# A helical minibinder against phosphoenolpyruvate–glycerone phosphotransferase

Our target is a phosphoenolpyruvate–glycerone phosphotransferase from Bacillales. The site is a mostly helical surface, with a methionine-rich hydrophobic patch bordered by acidic side chains.

Target sequence: MDKVGIVLVSHSYDIVKGLKTLLNQVQPDVQIAIAGGDNGGIGTSAPAIMEAIESVYSEKGVVVLFDLGSALLNTEMAFEMLGEDRRIQIADAPLVEGAYAGVVEAGFGNSIEEVVEACENARHVKKINR

Starting binder, 64 residues: LRELIRETAEAIDQVRDPQVKHVYEQILEVVRKAAAEGDDRRASDIGRQLLRRARRRLREEAAQ

Co-folded model of the target and the binder:
Amino acid sequence: MDKVGIVLVSHSYDIVKGLKTLLNQVQPDVQIAIAGGDNGGIGTSAPAIMEAIESVYSEKGVVVLFDLGSALLNTEMAFEMLGEDRRIQIADAPLVEGAYAGVVEAGFGNSIEEVVEACENARHVKKINR
Amino acid sequence: LRELIRETAEAIDQVRDPQVKHVYEQILEVVRKAAAEGDDRRASDIGRQLLRRARRRLREEAAQ
Repeated sequence: MDKVGIVLVSHSYDIVKGLKTLLNQVQPDVQIAIAGGDNGGIGTSAPAIMEAIESVYSEKGVVVLFDLGSALLNTEMAFEMLGEDRRIQIADAPLVEGAYAGVVEAGFGNSIEEVVEACENARHVKKINR
Repeated sequence: LRELIRETAEAIDQVRDPQVKHVYEQILEVVRKAAAEGDDRRASDIGRQLLRRARRRLREEAAQ
């Protein structure tokens, strides 16, 4: 059975490339695609995000995470261009912690809603007890 | 399809915000590439969504 696909968006290709490598070790069965940079430089590209979503799309849907808020416009445009009936959700979470929680949840075969919730719950995790 | 692409390009050209216009132009190139490759369904589907979005943007800009 297919699993929720994960798309990682950053202004930097190197950030999402490294993150994908990490997450592939954690959940090898989860399809992860990346979109980073704009025409070889720092930035975001709606066409690249559209291509990434399409490459991991299934009946289970796709969850998209991004690092900096300035990526939101291109991410939302990519989402809108692929059609309203597609199961695509944007998780509002820190990129690394959210994507980690998300791929773990997707690896269980859980729903897109459960994956988004897992991603967004990462906002509450403290690394330092203070 | 050619008429859809022409209408879409015309709408995008009227968008005032240069950052928004640039994003729409990038997506229009996806449409043109799909059309050139003979993928008319993909070109039409994305093209219609882009035209709708651009027209909505023009209405929003006109309201200010």

The binder lays its second and third helices across the target's Ala46, Pro47, Met50, Met77 and Met81, while its polar side chains reach the target's Asp38, Glu54 and Glu80. Each round makes a mutation in the parent, meaning the best design so far. All structures and effects described here come from computation, with none measured by experiment.

## Helix 1, away from the interface

Binder Arg6 has no lasting contact with the target. What should we expect from Arg6Gln?

Predicted binding is essentially unchanged, and the parent stays. Glutamine does not engage the target either, which probably explains the indifference.

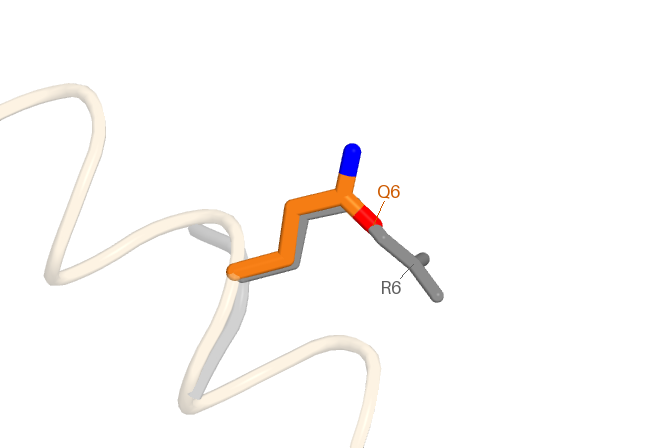
Arg6Gln, with the old side chain gray and the new one orange; target residues, blue in these close-ups, are too distant to appear here. Here and below, any dashes link polar atoms that lie close in one sampled model; only those that persist from model to model count as bonds in the text.

## The hydrophobic patch and its polar border

Gln49, on binder helix 3, rests against the target's Met81. How does Gln49Val, with its small hydrophobic side chain, fare?

It is expected to be neither a stronger nor a weaker binder, so it is set aside. Valine touches the target's Glu80 and Met81, but binder Ile46 loses contact with target Met50. The gain and loss may offset each other.

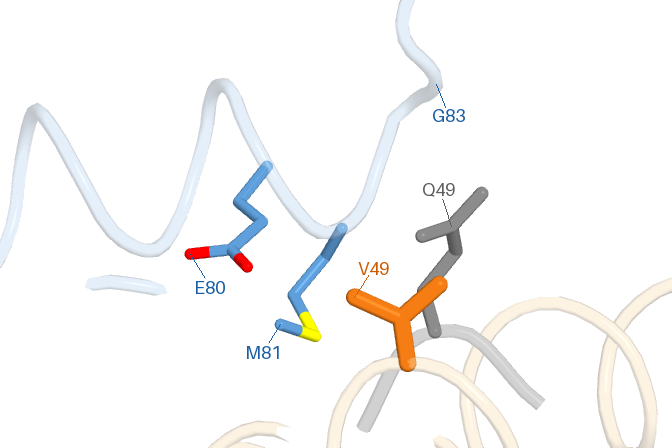
Gln49Val beside target Glu80, Met81 and Gly83.

On helix 2, binder Gln26 hydrogen-bonds to the target's Asp38 and leans on Pro47. What does Gln26Phe do?

The mutation is predicted to destabilize the complex severely, and Gln26 stays. The variant cannot be placed reliably on the target, so its contacts are unknown. A phenyl ring cannot supply the hydrogen bond, and its bulk may also fit poorly.

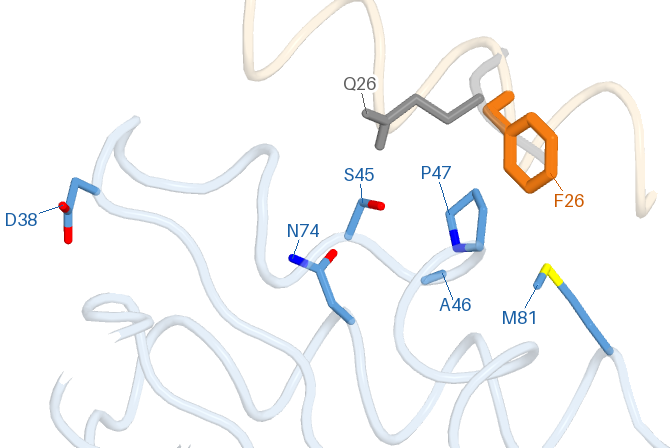
Gln26Phe among target residues including Asp38, Ser45, Ala46 and Pro47.

Binder Arg42, on helix 3, forms a salt bridge with the target's Glu54. What follows from Arg42Gly?

We get a design expected to be a weaker binder, and it is dropped. Its position on the target is uncertain. Losing the charge pair is a plausible cause, and glycine may loosen the helix as well.

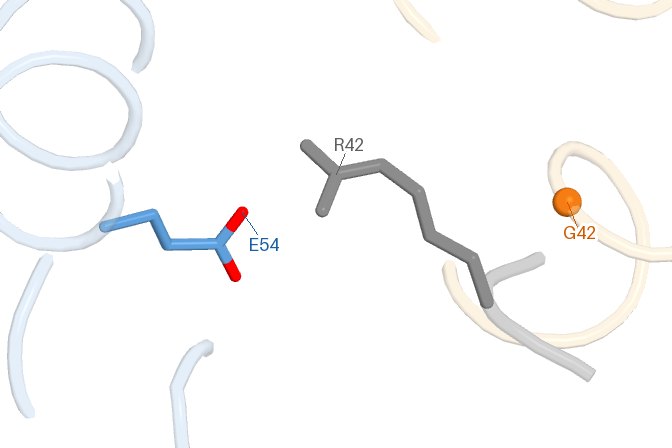
Arg42Gly opposite target Glu54.

Farther along that helix, binder Leu50 lies against the target's Met81. How does the complex respond to Leu50Ala?

It is predicted to be destabilized, so leucine remains. No dependable arrangement emerges, but alanine is presumably too short to cover the methionine as leucine does.

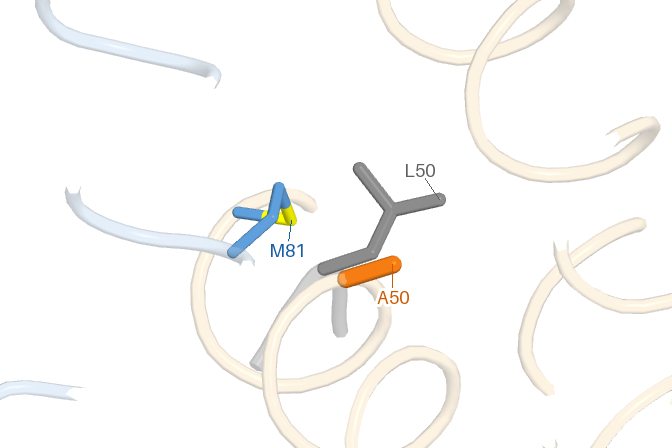
Leu50Ala next to target Met81.

Return to binder Gln49, still resting on the target's Met81. What happens with Gln49Arg?

This variant is expected to be a much stronger binder and becomes the parent. Arginine keeps the packing against Met81, hydrogen-bonds to that residue's backbone and reaches target Gly83. Since valine makes no difference here, the likely advantage is length combined with a hydrogen-bond donor at the tip. Backbone carbonyls near the end of a helix are often available to just such a group.

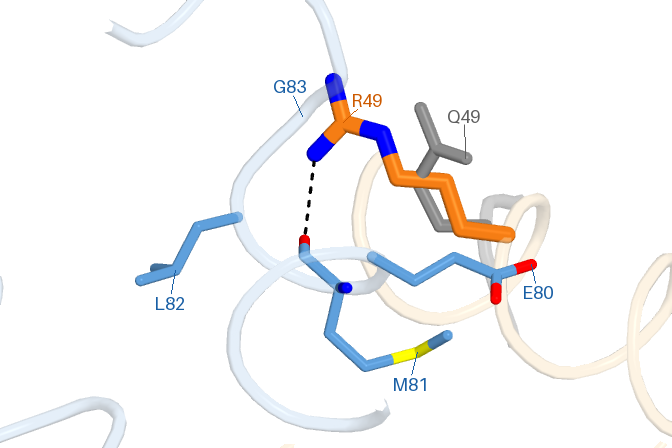
Gln49Arg with target Glu80, Met81, Leu82 and Gly83.

## Helix 2 along the hydrophobic surface

Binder Val20 makes no consistent contact with the target. What comes of the larger side chain in Val20Phe?

The predicted stability of the complex hardly moves, and the parent is retained. Phenylalanine reaches the target's Leu73, as does binder Gln19, so added contact need not bring added benefit.

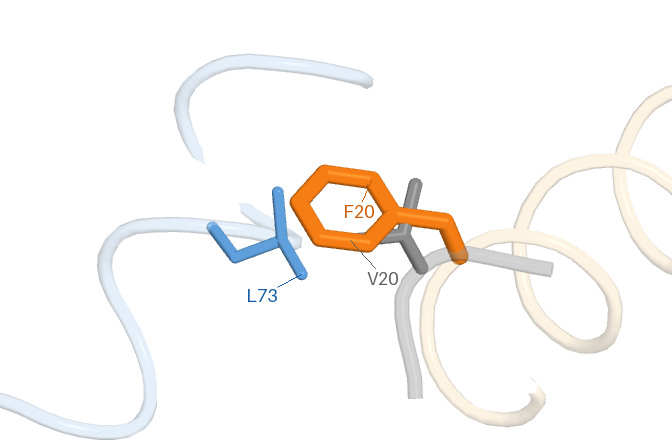
Val20Phe near target Leu73.

Binder Ile27 sits centrally, against the target's Ala46, Met77 and Met81. Does Ile27Leu, which only moves a branch in the side chain, matter?

It is predicted to stabilize the complex, and Leu27 joins Arg49 in the new parent. Leucine keeps those partners and adds target Pro47, while binder Gln19 settles against target Leu73. A better fit to the patch is the probable reason, perhaps helped by leucine's greater preference for helices.

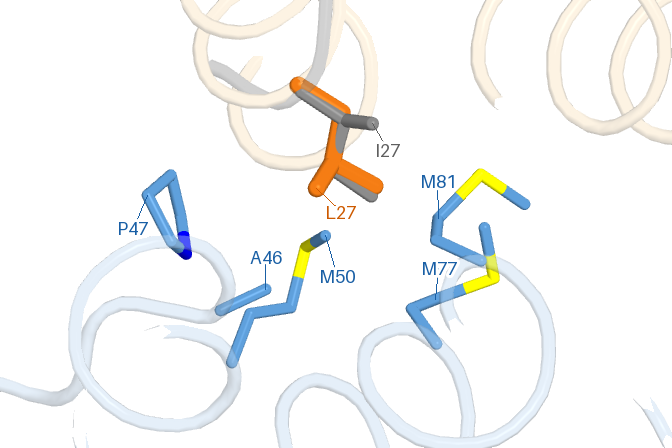
Ile27Leu surrounded by target Ala46, Pro47, Met50, Met77 and Met81.

In this parent, binder Val20 just grazes the target's Leu73. How does Val20Phe do in that setting?

Again the expected binding is about the same, and valine stays. The ring does rest on Leu73, but this peripheral contact may be too exposed to contribute much.

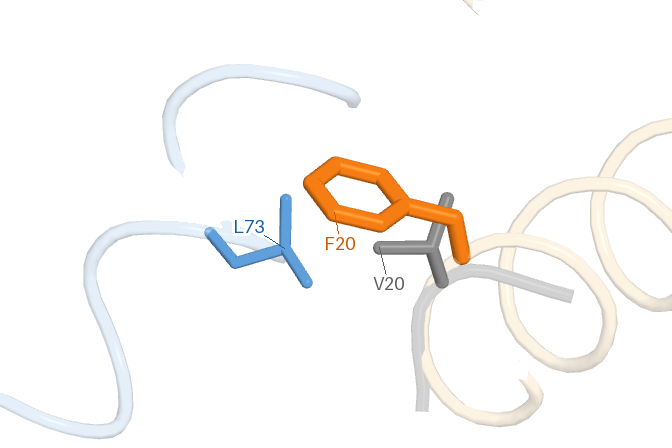
Val20Phe in the Leu27 parent, with target Leu73.

## Facing Glu54 and the methionines

Binder Arg42 still pairs with the target's Glu54. What if the mutation is Arg42Leu?

A far weaker binder is expected, and the parent keeps arginine. Leucine finds no lasting partner, and binder Ile46 slips away from target Met50. Leucine suits helices well, so the loss it shares with glycine, the salt bridge, is the simplest explanation for both rounds.

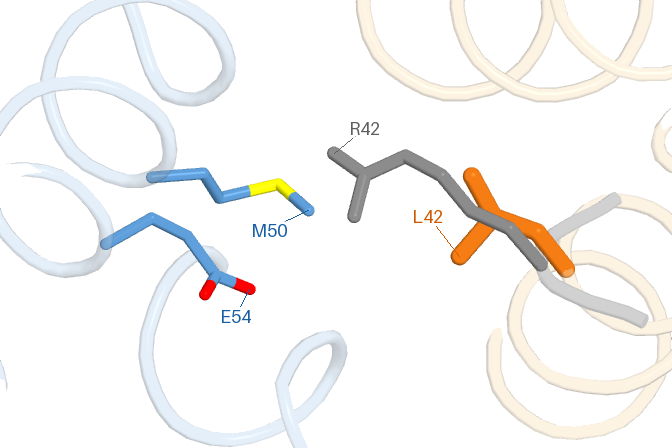
Arg42Leu with target Met50 and Glu54.

Binder Leu27 nestles among the target's Ala46, Pro47, Met77 and Met81. Where does Leu27Arg leave us?

The complex is predicted to be greatly destabilized, so Leu27 is kept. The variant has no trustworthy bound structure. Most likely, a charged group is costly to bury among these nonpolar side chains.

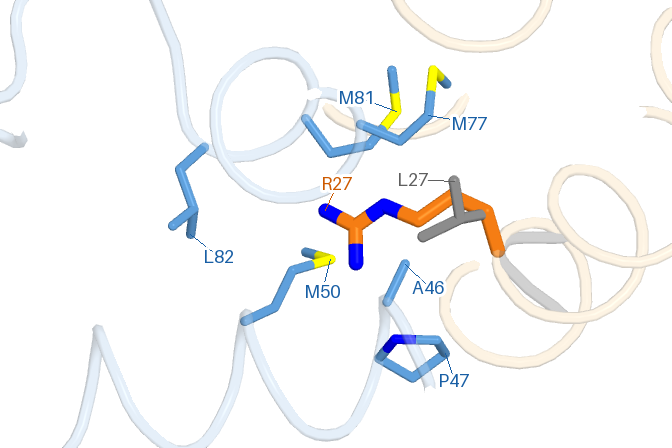
Leu27Arg laid onto the parent's pose, with target Ala46, Pro47, Met50, Met77, Met81 and Leu82.

A helical turn away, binder Val23 touches the target's Leu73 and Met77. What is the effect of Val23Tyr?

It is predicted neither to stabilize nor to destabilize the complex, and is not adopted. Tyrosine keeps these contacts and adds target Asn74, while binder Gln19 leaves Leu73. There seems to be room for a ring, but no net reward.

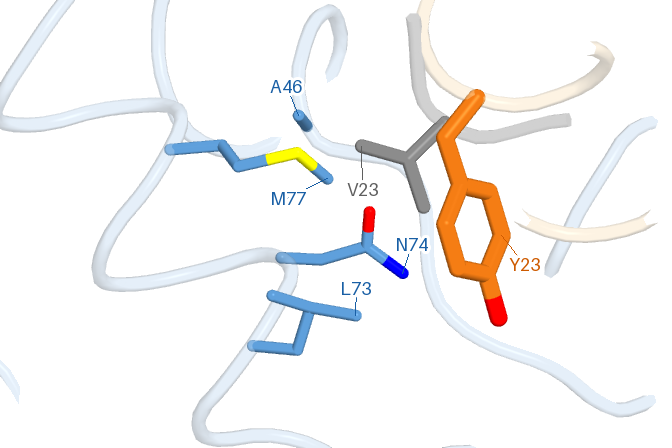
Val23Tyr with target Ala46, Leu73, Asn74 and Met77.

## Along helix 3

Ala62, near the binder's C-terminus, has no regular partner on the target. Does Ala62Gln change anything?

Expected binding stays level, and the parent stands. Glutamine finds no partner either, apparently lying too far from the site.

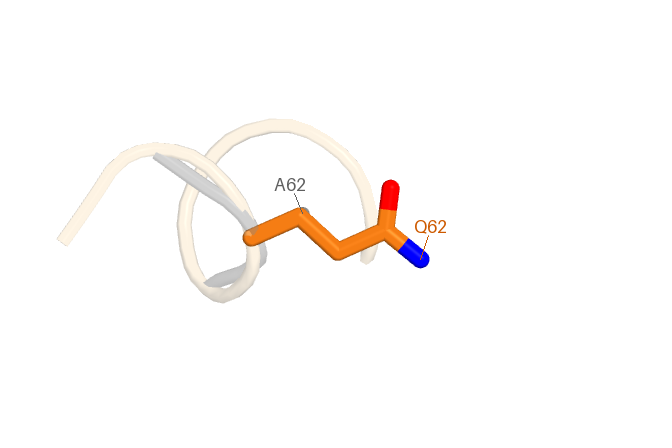
Ala62Gln, with no target residue near enough to draw.

Binder Arg56 forms a salt bridge with the target's Glu80 in the starting design, but has no persistent contact in the present parent. What about Arg56Met?

The complex is predicted to be about as stable as before, so Arg56 remains. Methionine also makes no lasting contact, and the result suggests that this parent does not depend on the earlier salt bridge.

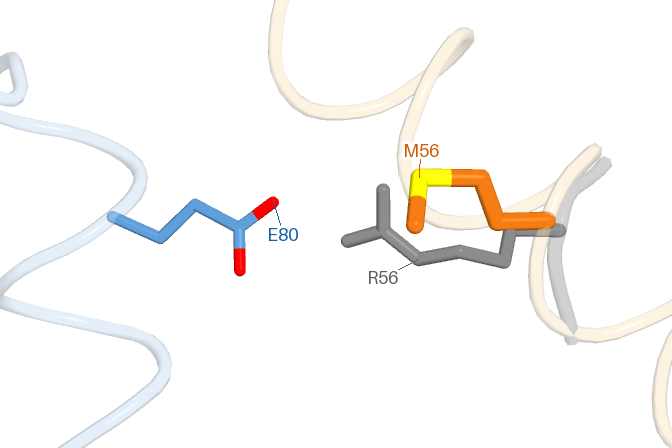
Arg56Met near target Glu80.

Binder Arg49 hydrogen-bonds to the backbone of target Met81 and lies against Met81 and Gly83. How does Arg49Glu compare?

It is expected to be a much weaker binder and is discarded. Its placement is unresolved, so we can only reason from chemistry. Glutamate cannot donate the hydrogen bond, and it may be repelled by the target's nearby Glu80 and Glu84.

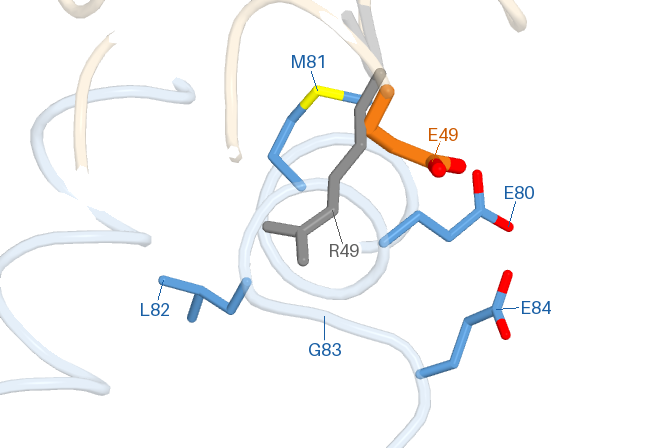
Arg49Glu with target Glu80, Met81, Leu82, Gly83 and Glu84.

Binder Ile46 spans the target's Met50 and Met81. What does shortening it through Ile46Val do?

Little changes in predicted stability, and isoleucine is retained. Valine holds on to Met81 but no longer reaches Met50, which suggests that the Met50 contact is dispensable.

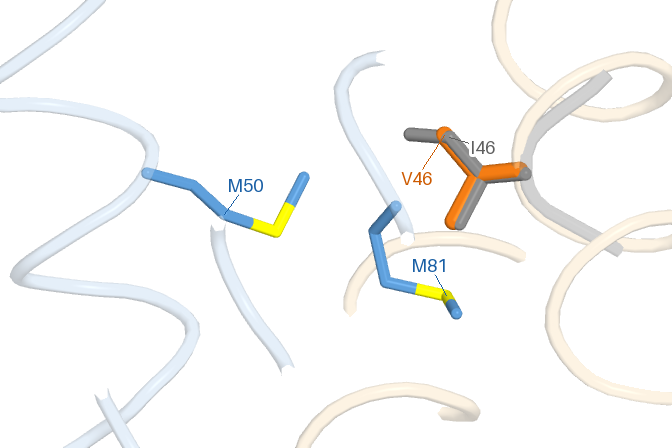
Ile46Val beside target Met50 and Met81.

## The Asp38 loop

His22, on binder helix 2, hydrogen-bonds to the target's Asp38. What would you predict for His22Glu?

The variant is expected to bind about as well as the parent, which stays in place. The hydrogen bond gives way to a close approach of negative charges, so the contacts do not explain the neutral result.

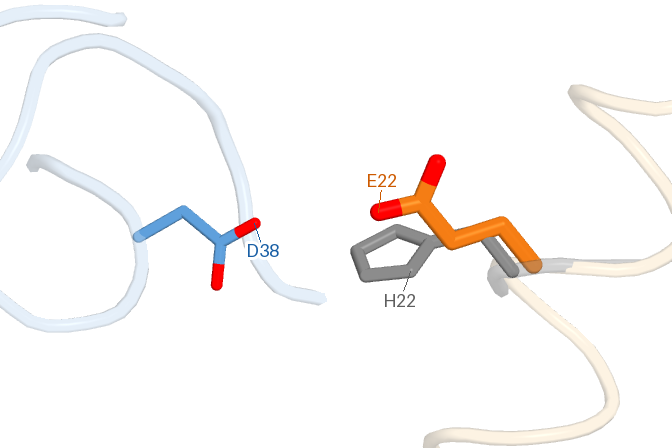
His22Glu next to target Asp38.

## The interface as a whole

The best design of the series carries Ile27Leu and Gln49Arg, and is expected to be a much stronger binder than the starting design.

Its sequence: LRELIRETAEAIDQVRDPQVKHVYEQLLEVVRKAAAEGDDRRASDIGRRLLRRARRRLREEAAQ

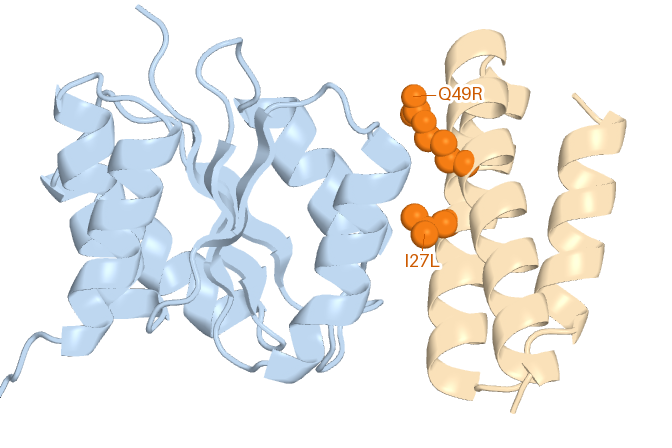
The final complex, with the target pale blue, the binder pale orange and the side chains from Ile27Leu and Gln49Arg as orange spheres.

So what does this target want from a binder? At the centre, the predictions favor hydrophobic side chains covering its Ala46, Pro47, Met77 and Met81. Leucine is the best residue tried at binder position 27 and is preferred to alanine at 50, with binder Val23, Tyr24, Val30 and Ile46 completing the modelled surface.

Around that centre, they favor specific polar partners on the binder: glutamine at 26 for target Asp38, arginine at 42 for target Glu54, and arginine at 49 for the backbone of target Met81. Binder Arg53 also pairs with target Glu80, though no round tests it. Binder positions 6, 20, 22, 23, 46, 56 and 62 tolerate the mutations tried, without gain.

On the binder, the predictions argue against a buried charge at 27, an acid at 49, an aromatic ring in place of the amide at 26, a trimmed side chain at 50 and the loss of the positive charge at 42.